# A nanobody against an excisionase family DNA binding protein

A valine in a loop of the target lay at the centre of the binding site, where the nanobody's CDR1 and CDR3 met around its small, nonpolar side chain. The target was an excisionase family DNA binding protein from Pseudomonadota. All structures and binding effects described here were predicted by computation, and none was measured at the bench.

Target sequence: MGTLVTVDINGAADMMKVHPKTILDLIRDGVLPAARIGRAYVLLSKDVLDYVQQQITNQTAERLAIQGRQIRPPDKRPRRTRRSPPNL

Starting nanobody: EVQLVESGGGVVQPGGSLRLSCAASGFPTRVDIMYWYRQAAGIERELIASITYGGATKYVDSVKGRFTISRDNSENTMYLQMNSLRAEDTGLYYCTAKQAYIDALGDARYREYWGQGTLVTVSS

The predicted pose of the binder on its target:
């Protein structure tokens, strides 16, 4: 891995599984770092993967927070009183 | 809970300097883009500087060469070094942040966050 790997807009879109327009929007807004070389944008694959990792982290944290809110809080009585009647 | 807290405002003489700080907390990920806005009495809020996570900066013409925006990504803190201050720099300075996400349709969307502001007064 002594060589820096670069991708164009389509390569970044493939890596992120999004439409190339989404990559352009993120570049224009300064979220994804890119250089314009000639008429093409060039990105480092590392920076694209770093962005993907941040989305993975954020969405995983959000899913865990939702699960935590869905867990019934313990009431003031022991948990045994929260059991359903014997099941069918 | 996401919070942006500004500090470092105060009273300074013309030609003086101040350094503003903005501490970002409660973000589960990096903060994509941060901004400094200011508002003088009777004027609409003005974007004065922006900085991306990668360190790319942008300034309005009225502050170029006098103000330097920077950020410390390890501390999630943004700074504004203000030099050669003028009376017209007086105002309430706001820290803001913009976080990108990709919606269910695959489109880039943004959520905005604002601090409470810190007052800068430049007077004799």
């Amino acid at each position: 891995m002594g060589t820096l790997v670069t991708v164009d807009i389509n390569g970044a879109a493939d890596m992120m599984k999004v439409h190339p327009k989404t990559i352009l929007d993120l570049i224009r807004d300064g979220v994804l770092p890119a250089a314009r070389i000639g008429r093409a944008y060039v990105l480092l694959s590392k920076d694209v993967l770093d962005y993907v990792q941040q989305q993975i982290t954020n969405q995983t944290a959000e899913r865990l927070a939702i699960q935590g809110r869905q867990i019934r809080p313990p009431d003031k009585r022991p948990r045994r009183t929260r059991r359903s009647p014997p099941n069918l | 809970e996401v919070q942006l807290v500004e500090s470092g405002g105060g009273v300074v003489q013309p030609g003086g300097s101040l350094r503003l700080s903005c501490a970002a907390s409660g973000f589960p990920t990096r903060v994509d883009i941060m901004y400094w806005y200011r508002q003088a009495a009777g004027i609409e809020r003005e974007l004065i500087a922006s900085i991306t996570y990668g360190g790319a900066t942008k300034y309005v013409d009225s502050v170029k060469g006098r103000f330097t925006i920077s950020r410390d990504n390890s501390e999630n803190t943004m700074y504004l070094q203000m030099n050669s201050l003028r009376a017209e720099d007086t105002g309430l300075y706001y820290c803001t942040a913009k976080q990108a996400y990709i919606d269910a349709l695959g489109d880039a969307r943004y959520r905005e966050y604002w601090g409470q502001g810190t007052l800068v007064t430049v007077s004799s």

Numbering is sequential along each chain and follows no antibody scheme. The central valine, target Val31, met binder Asp32, Ile33, Ala100 and Tyr110, while binder Thr52 rested against target Gly30. On one side, Thr29 and Arg30 of CDR1 lay along the target helix bearing Gln54, Thr57 and Asn58. On the other, CDR3 covered target Val18, Thr22, Leu26 and Asp29.

## The edges of CDR3 and CDR1

For the Arg111Tyr mutant, predicted target affinity was similar to that of the baseline, here the starting nanobody. Arg111 in CDR3 had no stable partner, whereas the tyrosine lay against Arg77 and Pro78 in the target's C-terminal tail, and the binder shifted position. Aromatic rings often stack on arginine and proline, but this brought no evident net gain, and the mutation was not kept.

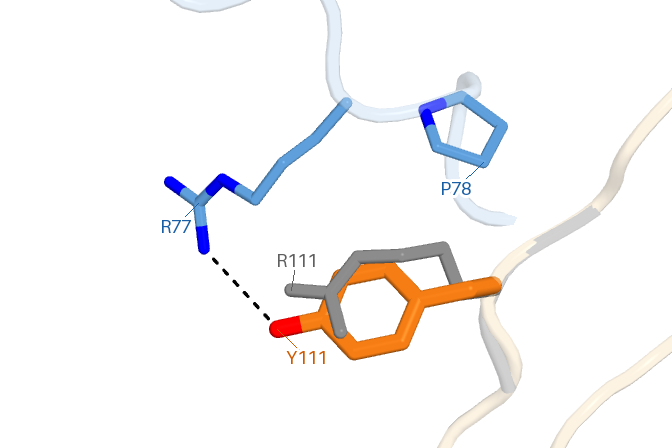
Arg111Tyr near target Arg77 and Pro78, with the old binder laid onto the new pose, the old side chain in gray, the new one in orange and target residues in blue. Dashes in these pictures mark polar contacts in a single prediction; a bond that most other predictions lack is treated as absent in the text.

Carrying Pro28Ile, the nanobody was predicted to be a weaker binder than the baseline. Pro28 in CDR1 had only grazed target Thr57, Asn58 and Ala61, yet the mutant could not be placed reliably on the target. Such light contacts did not explain the loss, and the baseline stood.

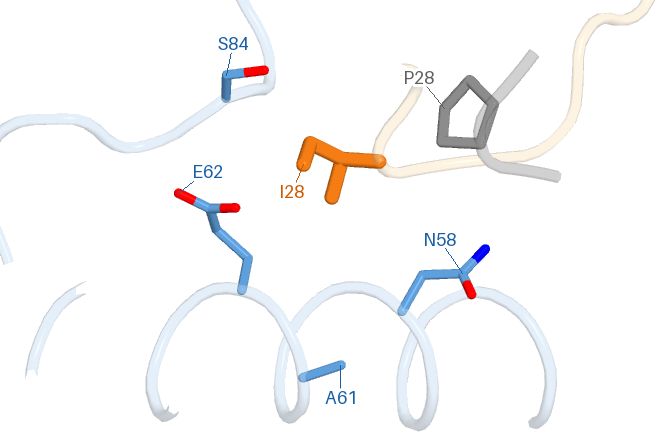
Pro28Ile with target Asn58, Ala61, Glu62 and Ser84.

## The patch around target Leu26, Asp29 and Val31

The combined Ile33Phe, Gly106Asp and Tyr110Arg mutations compromised predicted affinity. In the baseline, binder Ile33 touched target Val31, the backbone of binder Gly106 hydrogen-bonded to target Thr22, and binder Tyr110 covered target Asp29 and Val31 while hydrogen-bonding to the aspartate. Arginine could in principle pair with that aspartate, but no dependable complex emerged, and the loss could not be assigned to any one change.

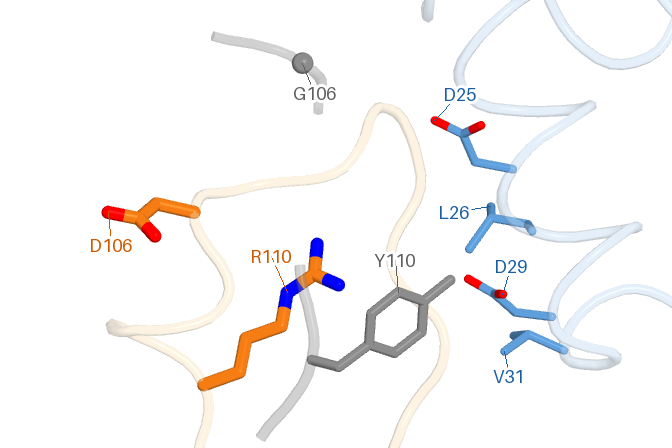
Tyr110Arg and Gly106Asp, laid onto the earlier pose, with target Asp25, Leu26, Asp29 and Val31.

For Ala108Lys, computed affinity was lower than the baseline's. Ala108 in CDR3 had set its methyl group against target Leu26, and with lysine the binding mode became uncertain. A long, charged side chain probably suited this nonpolar contact poorly, even with target Asp25 and Asp29 nearby.

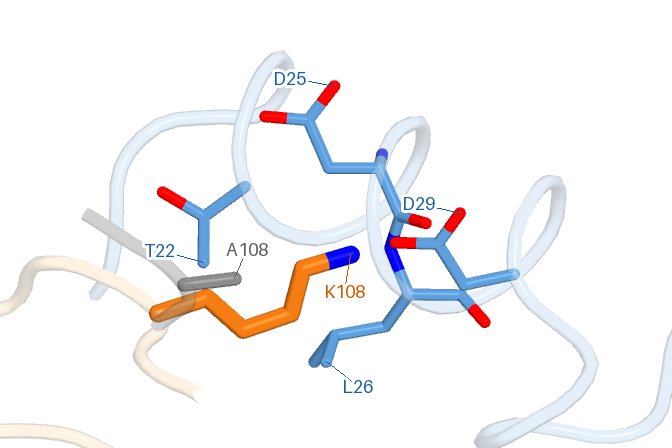
Ala108Lys, laid onto the earlier pose, with target Thr22, Asp25, Leu26 and Asp29.

With Ile33Trp, the nanobody was expected to bind more weakly than the baseline. The CDR1 isoleucine had made an aliphatic contact with target Val31, and the tryptophan mutant found no convincing fit. The indole may have been too bulky for the space beside the target loop.

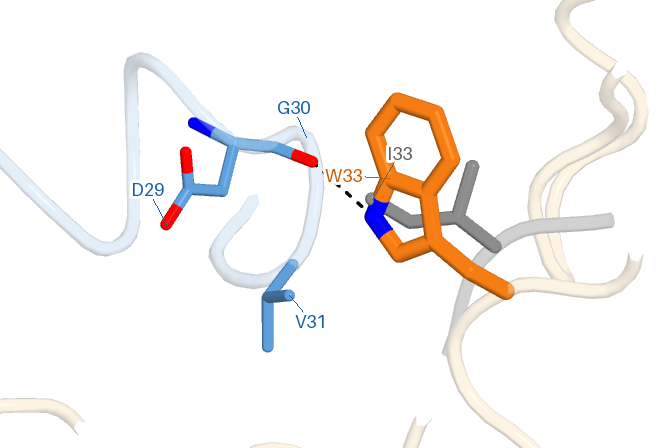
Ile33Trp with target Asp29, Gly30 and Val31.

The Ala100Val mutation reduced modelled affinity for the target. Ala100 in CDR3 had also rested on target Val31, and valine left the complex poorly defined. Its extra methyl groups, branching close to the backbone, plausibly crowded an already close contact. The starting nanobody remained the baseline.

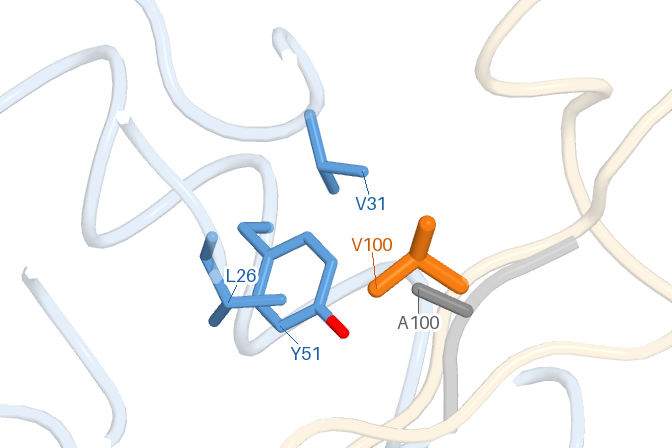
Ala100Val, laid onto the earlier pose, with target Leu26, Val31 and Tyr51.

## Target Pro33 and the helix bearing Tyr51 and Gln55

For the mutant combining Gly54Phe, Tyr101Asn and Arg111Tyr, predicted affinity was higher than the baseline's, and all three mutations were carried forward. In CDR2, Gly54 had lacked a steady contact, whereas Phe54 set its ring against target Pro33, a common nonpolar pairing. In CDR3, Asn101 brushed target Tyr51 and Gln55 as the tyrosine had, along with Asn58, and Tyr111 had no lasting partner.

The binder also shifted. Its Ala100 backbone gained a hydrogen bond to target Tyr51, and its Ile102 gained packing and a backbone hydrogen bond with target Gln55. The contacts of binder Ile33 with target Val31 and binder Ala108 with target Leu26 were lost. The smaller residue at 101 may have let CDR3 settle against the helix, although this mutant alone could not apportion the credit.

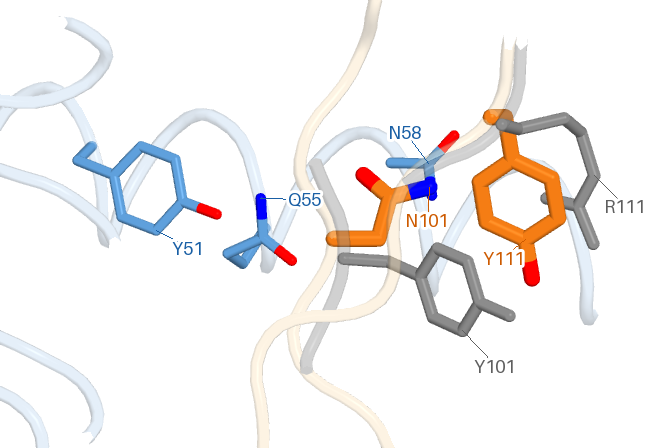
Tyr101Asn and Arg111Tyr with target Tyr51, Gln55 and Asn58.

Carrying Phe54Tyr, Asn101Tyr and Asp107Pro, the nanobody was predicted to bind more weakly than the new baseline. These mutations added a hydroxyl to the ring on target Pro33, restored bulk beside target Tyr51 and Gln55, and constrained the CDR3 backbone where Asp107 had skimmed target Thr22. Any of them could have disturbed the fit, and there was no trustworthy bound structure to tell them apart. None was kept.

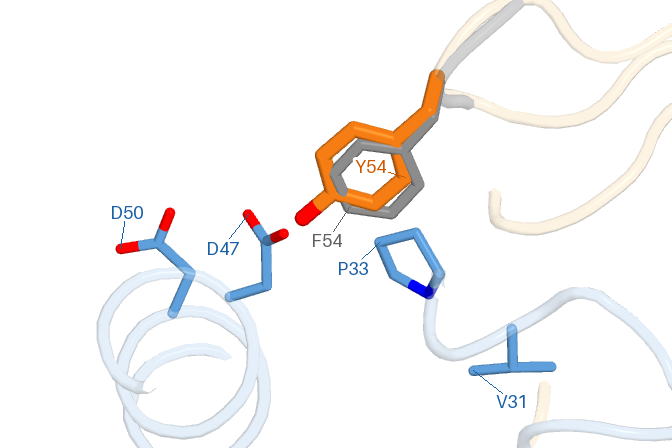
Phe54Tyr, laid onto the earlier pose, with target Val31, Pro33, Asp47 and Asp50.

The Ile102Leu mutation boosted predicted affinity and joined the baseline. In CDR3, leucine preserved the packing against target Tyr51 and Gln55 and the backbone hydrogen bond to Gln55, but gave up the isoleucine's contact with target Met16. Elsewhere, binder Tyr37 and Glu112 came to touch Pro85 in the target's tail, and binder Ala100 lost a backbone hydrogen bond to target Gln55. Moving the side chain's branch one carbon outward may have eased its fit against the helix while keeping it nonpolar.

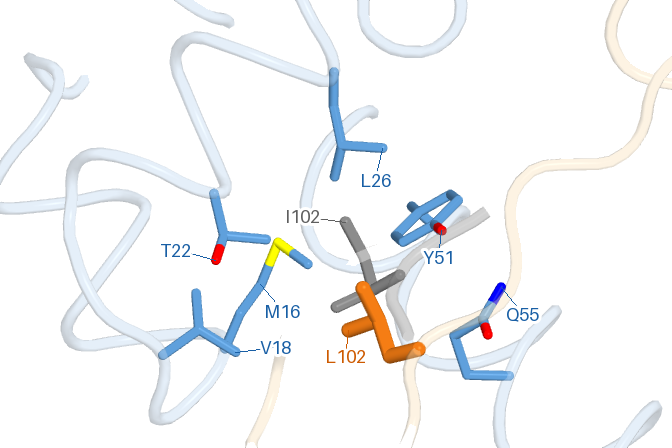
Ile102Leu with target Met16, Val18, Thr22, Leu26, Tyr51 and Gln55.

For Pro28Ile on this background, computed affinity was higher than the baseline's, and the mutation was carried forward. The CDR1 proline had lightly touched target Thr57, Asn58 and Ala61, and the isoleucine only grazed Thr57 and Ala61, so the contacts offered little explanation. The same mutation had been unfavorable in the starting nanobody, which suggested that its effect depended on the intervening mutations or the shifted pose.

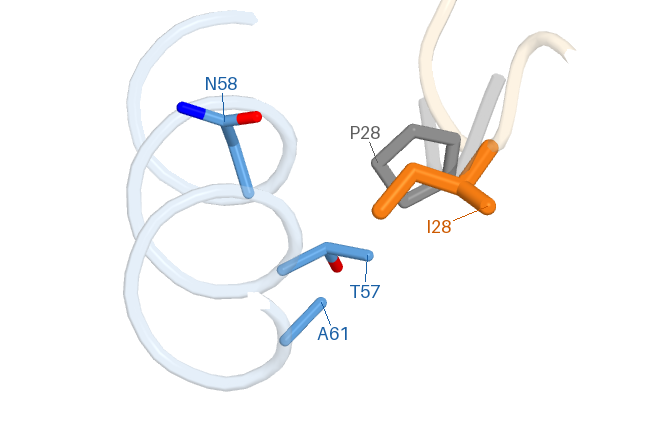
Pro28Ile with target Thr57, Asn58 and Ala61.

## The target's tail and the helix face around Asn58

With Thr52Ser, Lys58Asn and Arg109Ser, the nanobody was expected to be a weaker binder than the baseline. In CDR2, serine retained only a faint version of the threonine's contact with target Gly30, while asparagine met target Leu88 as the lysine had. In CDR3, position 109 went from skimming target Arg80 and Arg82 to skimming Thr81 and Arg82. Binder Ala100 regained its backbone hydrogen bond to target Gln55, but binder Leu102 lost one that the baseline made to target Gln59. Removing the threonine's methyl group may have loosened the packing, though that change was never tested alone.

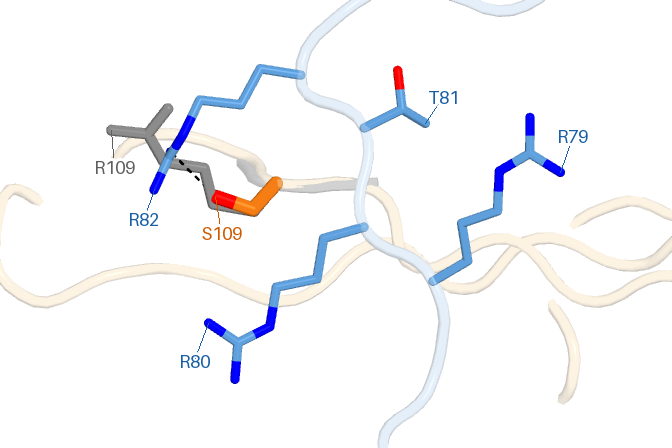
Arg109Ser with target Arg79, Arg80, Thr81 and Arg82.

The Asn101Tyr mutation severely compromised predicted affinity. Either side chain touched target Tyr51 and Gln55 only lightly, with the tyrosine brushing target Arg80 in place of Asn58. The larger changes fell on its neighbours: binder Ala100 lost its backbone hydrogen bond to target Tyr51, and binder Leu102 lost both its bond and its packing with target Gln55. Renewed contacts of binder Ala108 with target Leu26 and binder Tyr110 with target Val31 did not compensate. This reversed much of the earlier rearrangement and supported the inference that asparagine helped by letting the adjacent backbone reach the helix.

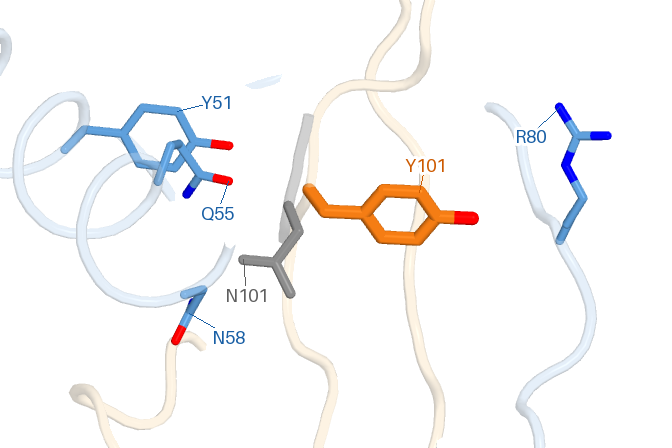
Asn101Tyr with target Tyr51, Gln55, Asn58 and Arg80.

For Thr29Ile, modelled affinity was far lower than the baseline's. Both CDR1 side chains lay against target Gln54, Thr57 and Asn58, and binder Ile28 even gained packing with target Ala61, so no lost contact accounted for the drop. A small hydroxyl-bearing residue may have suited this polar helix face better than a larger hydrocarbon. The baseline was unchanged by these three mutants.

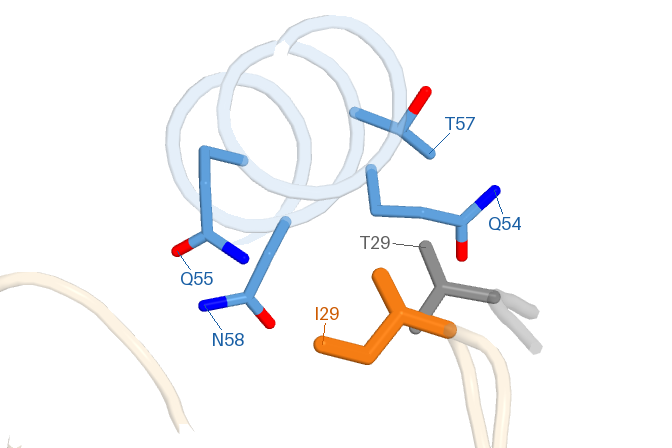
Thr29Ile with target Gln54, Gln55, Thr57 and Asn58.

## From target Thr22 to the central loop

Carrying Gly106Trp, the nanobody was predicted to bind far more weakly than the baseline. The CDR3 glycine's backbone hydrogen bond to target Thr22 disappeared, the binder moved, and the tryptophan made only glancing contact with target Glu62 and Lys76. Binder Ala100 lost its hold on both target Val31 and Tyr51. CDR1 gained packing with target Thr57 and hydrogen bonds to target Asn58 and Gln54, but these did not offset the damage. Glycine probably allowed a close approach or a backbone shape that tryptophan could not match.

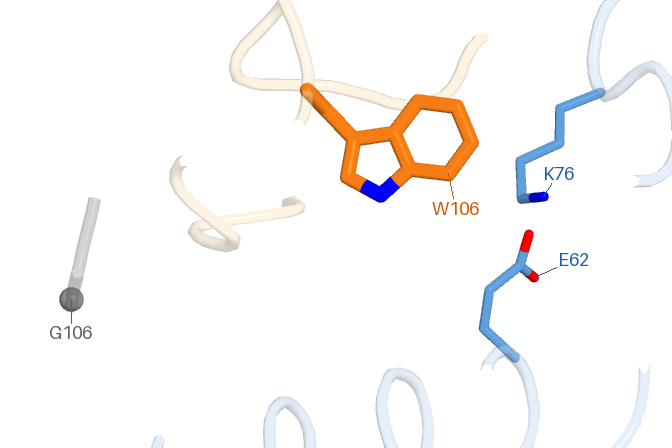
Gly106Trp with target Glu62 and Lys76, the old binder laid onto the new pose.

The Tyr110Ala mutation weakened computed affinity for the target. The CDR3 tyrosine had both lain against target Asp29 and hydrogen-bonded to it, whereas alanine made no consistent contact. New packing between binder Asn101 and target Gln55 did not make up the difference. The ring's reach and its hydroxyl likely made tyrosine a good partner for the carboxylate.

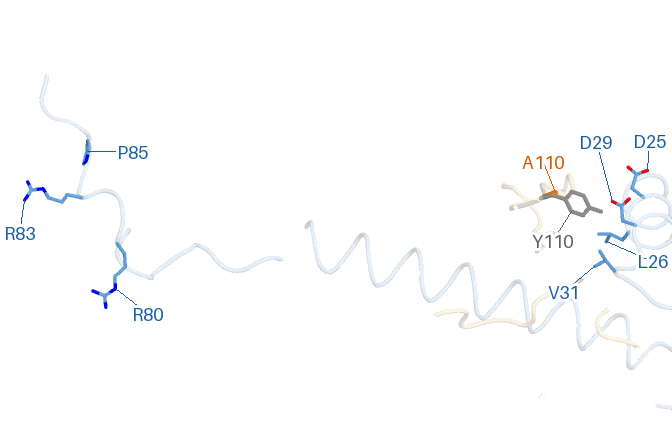
Tyr110Ala with target Asp25, Leu26, Asp29, Val31, Arg80, Arg83 and Pro85.

For the mutant combining Asp32Asn, Phe54Tyr and Leu102Ile, predicted affinity was far below the baseline's. Binder Asn32 still met target Val31, and binder Tyr54 still met target Pro33. Binder Ile102 kept the contacts with target Tyr51 and Gln55 and recovered Met16, but lacked the backbone hydrogen bond to Gln59. Binder Arg30 lost its hydrogen bond to the backbone of target Val31, while the binder's Ala100 backbone gained one to target Gln55. The earlier comparison at 102 implicated isoleucine in part of the loss. Neutralizing binder Asp32 might also have unsettled the nearby Arg30, but that effect was not isolated.

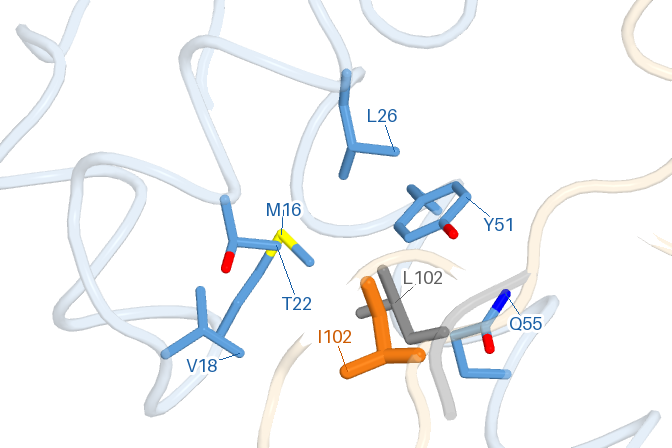
Leu102Ile with target Met16, Val18, Thr22, Leu26, Tyr51 and Gln55.

With Ile33Tyr, Phe54Met and Ala108Asp, the nanobody was expected to be a much weaker binder than the baseline. Binder Ile33 had grazed target Asp29 and Pro85, binder Phe54 had covered target Pro33, and binder Ala108 had just reached target Leu26. The mutant had no well-defined placement. Individual effects could not be separated, but the result agreed with earlier losses involving an aromatic residue at 33 or a charge at 108.

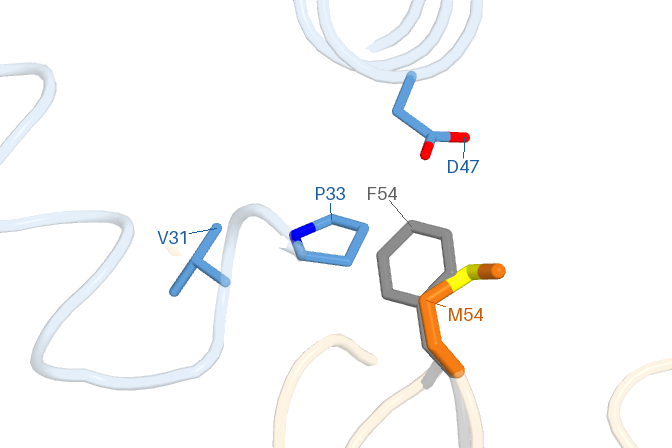
Phe54Met, laid onto the earlier pose, with target Val31, Pro33 and Asp47.

## The whole interface

The best design carried Pro28Ile, Gly54Phe, Tyr101Asn, Ile102Leu and Arg111Tyr. It was predicted to bind far better than the starting nanobody, with a confidently modelled interface.

Final nanobody: EVQLVESGGGVVQPGGSLRLSCAASGFITRVDIMYWYRQAAGIERELIASITYFGATKYVDSVKGRFTISRDNSENTMYLQMNSLRAEDTGLYYCTAKQANLDALGDARYYEYWGQGTLVTVSS

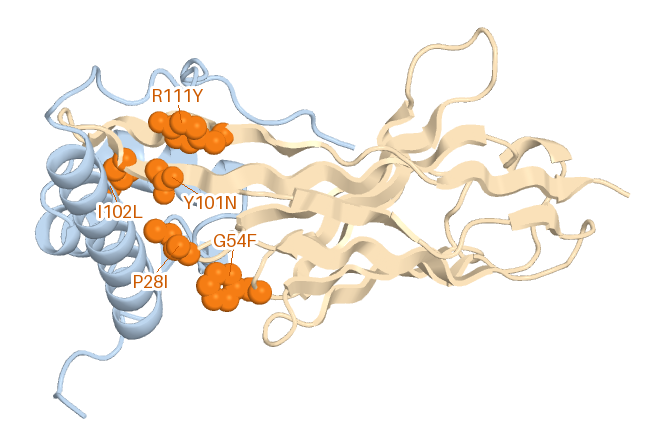
The whole final complex, with the target in pale blue, the binder in pale orange and side chains that differ from the start as orange spheres.

The predictions favored a binder that enclosed target Val31 and laid its CDR3 backbone against target Tyr51, Gln55 and Gln59. In CDR3, that meant a small alanine at 100, a compact asparagine at 101 and leucine over isoleucine at 102, with Gly106 bonding to target Thr22 and Tyr110 to target Asp29. In CDR1, the favored arrangement had a small, polar Thr29 on the helix, Arg30 bridging target Val31 and Gln54, and Asp32 against target Val31. CDR2 placed Thr52 on target Gly30 and Phe54 on target Pro33, though neither was varied alone. Binder Leu47, Lys58 and Lys98 added contacts with the target's tail, and isoleucine at binder position 28 helped only after CDR2 and CDR3 had changed.

The predictions argued against added bulk at binder positions 100, 101 and 106, aromatic rings at 33, charge at 108, a larger nonpolar residue at 29, and removal of the ring and hydroxyl at 110.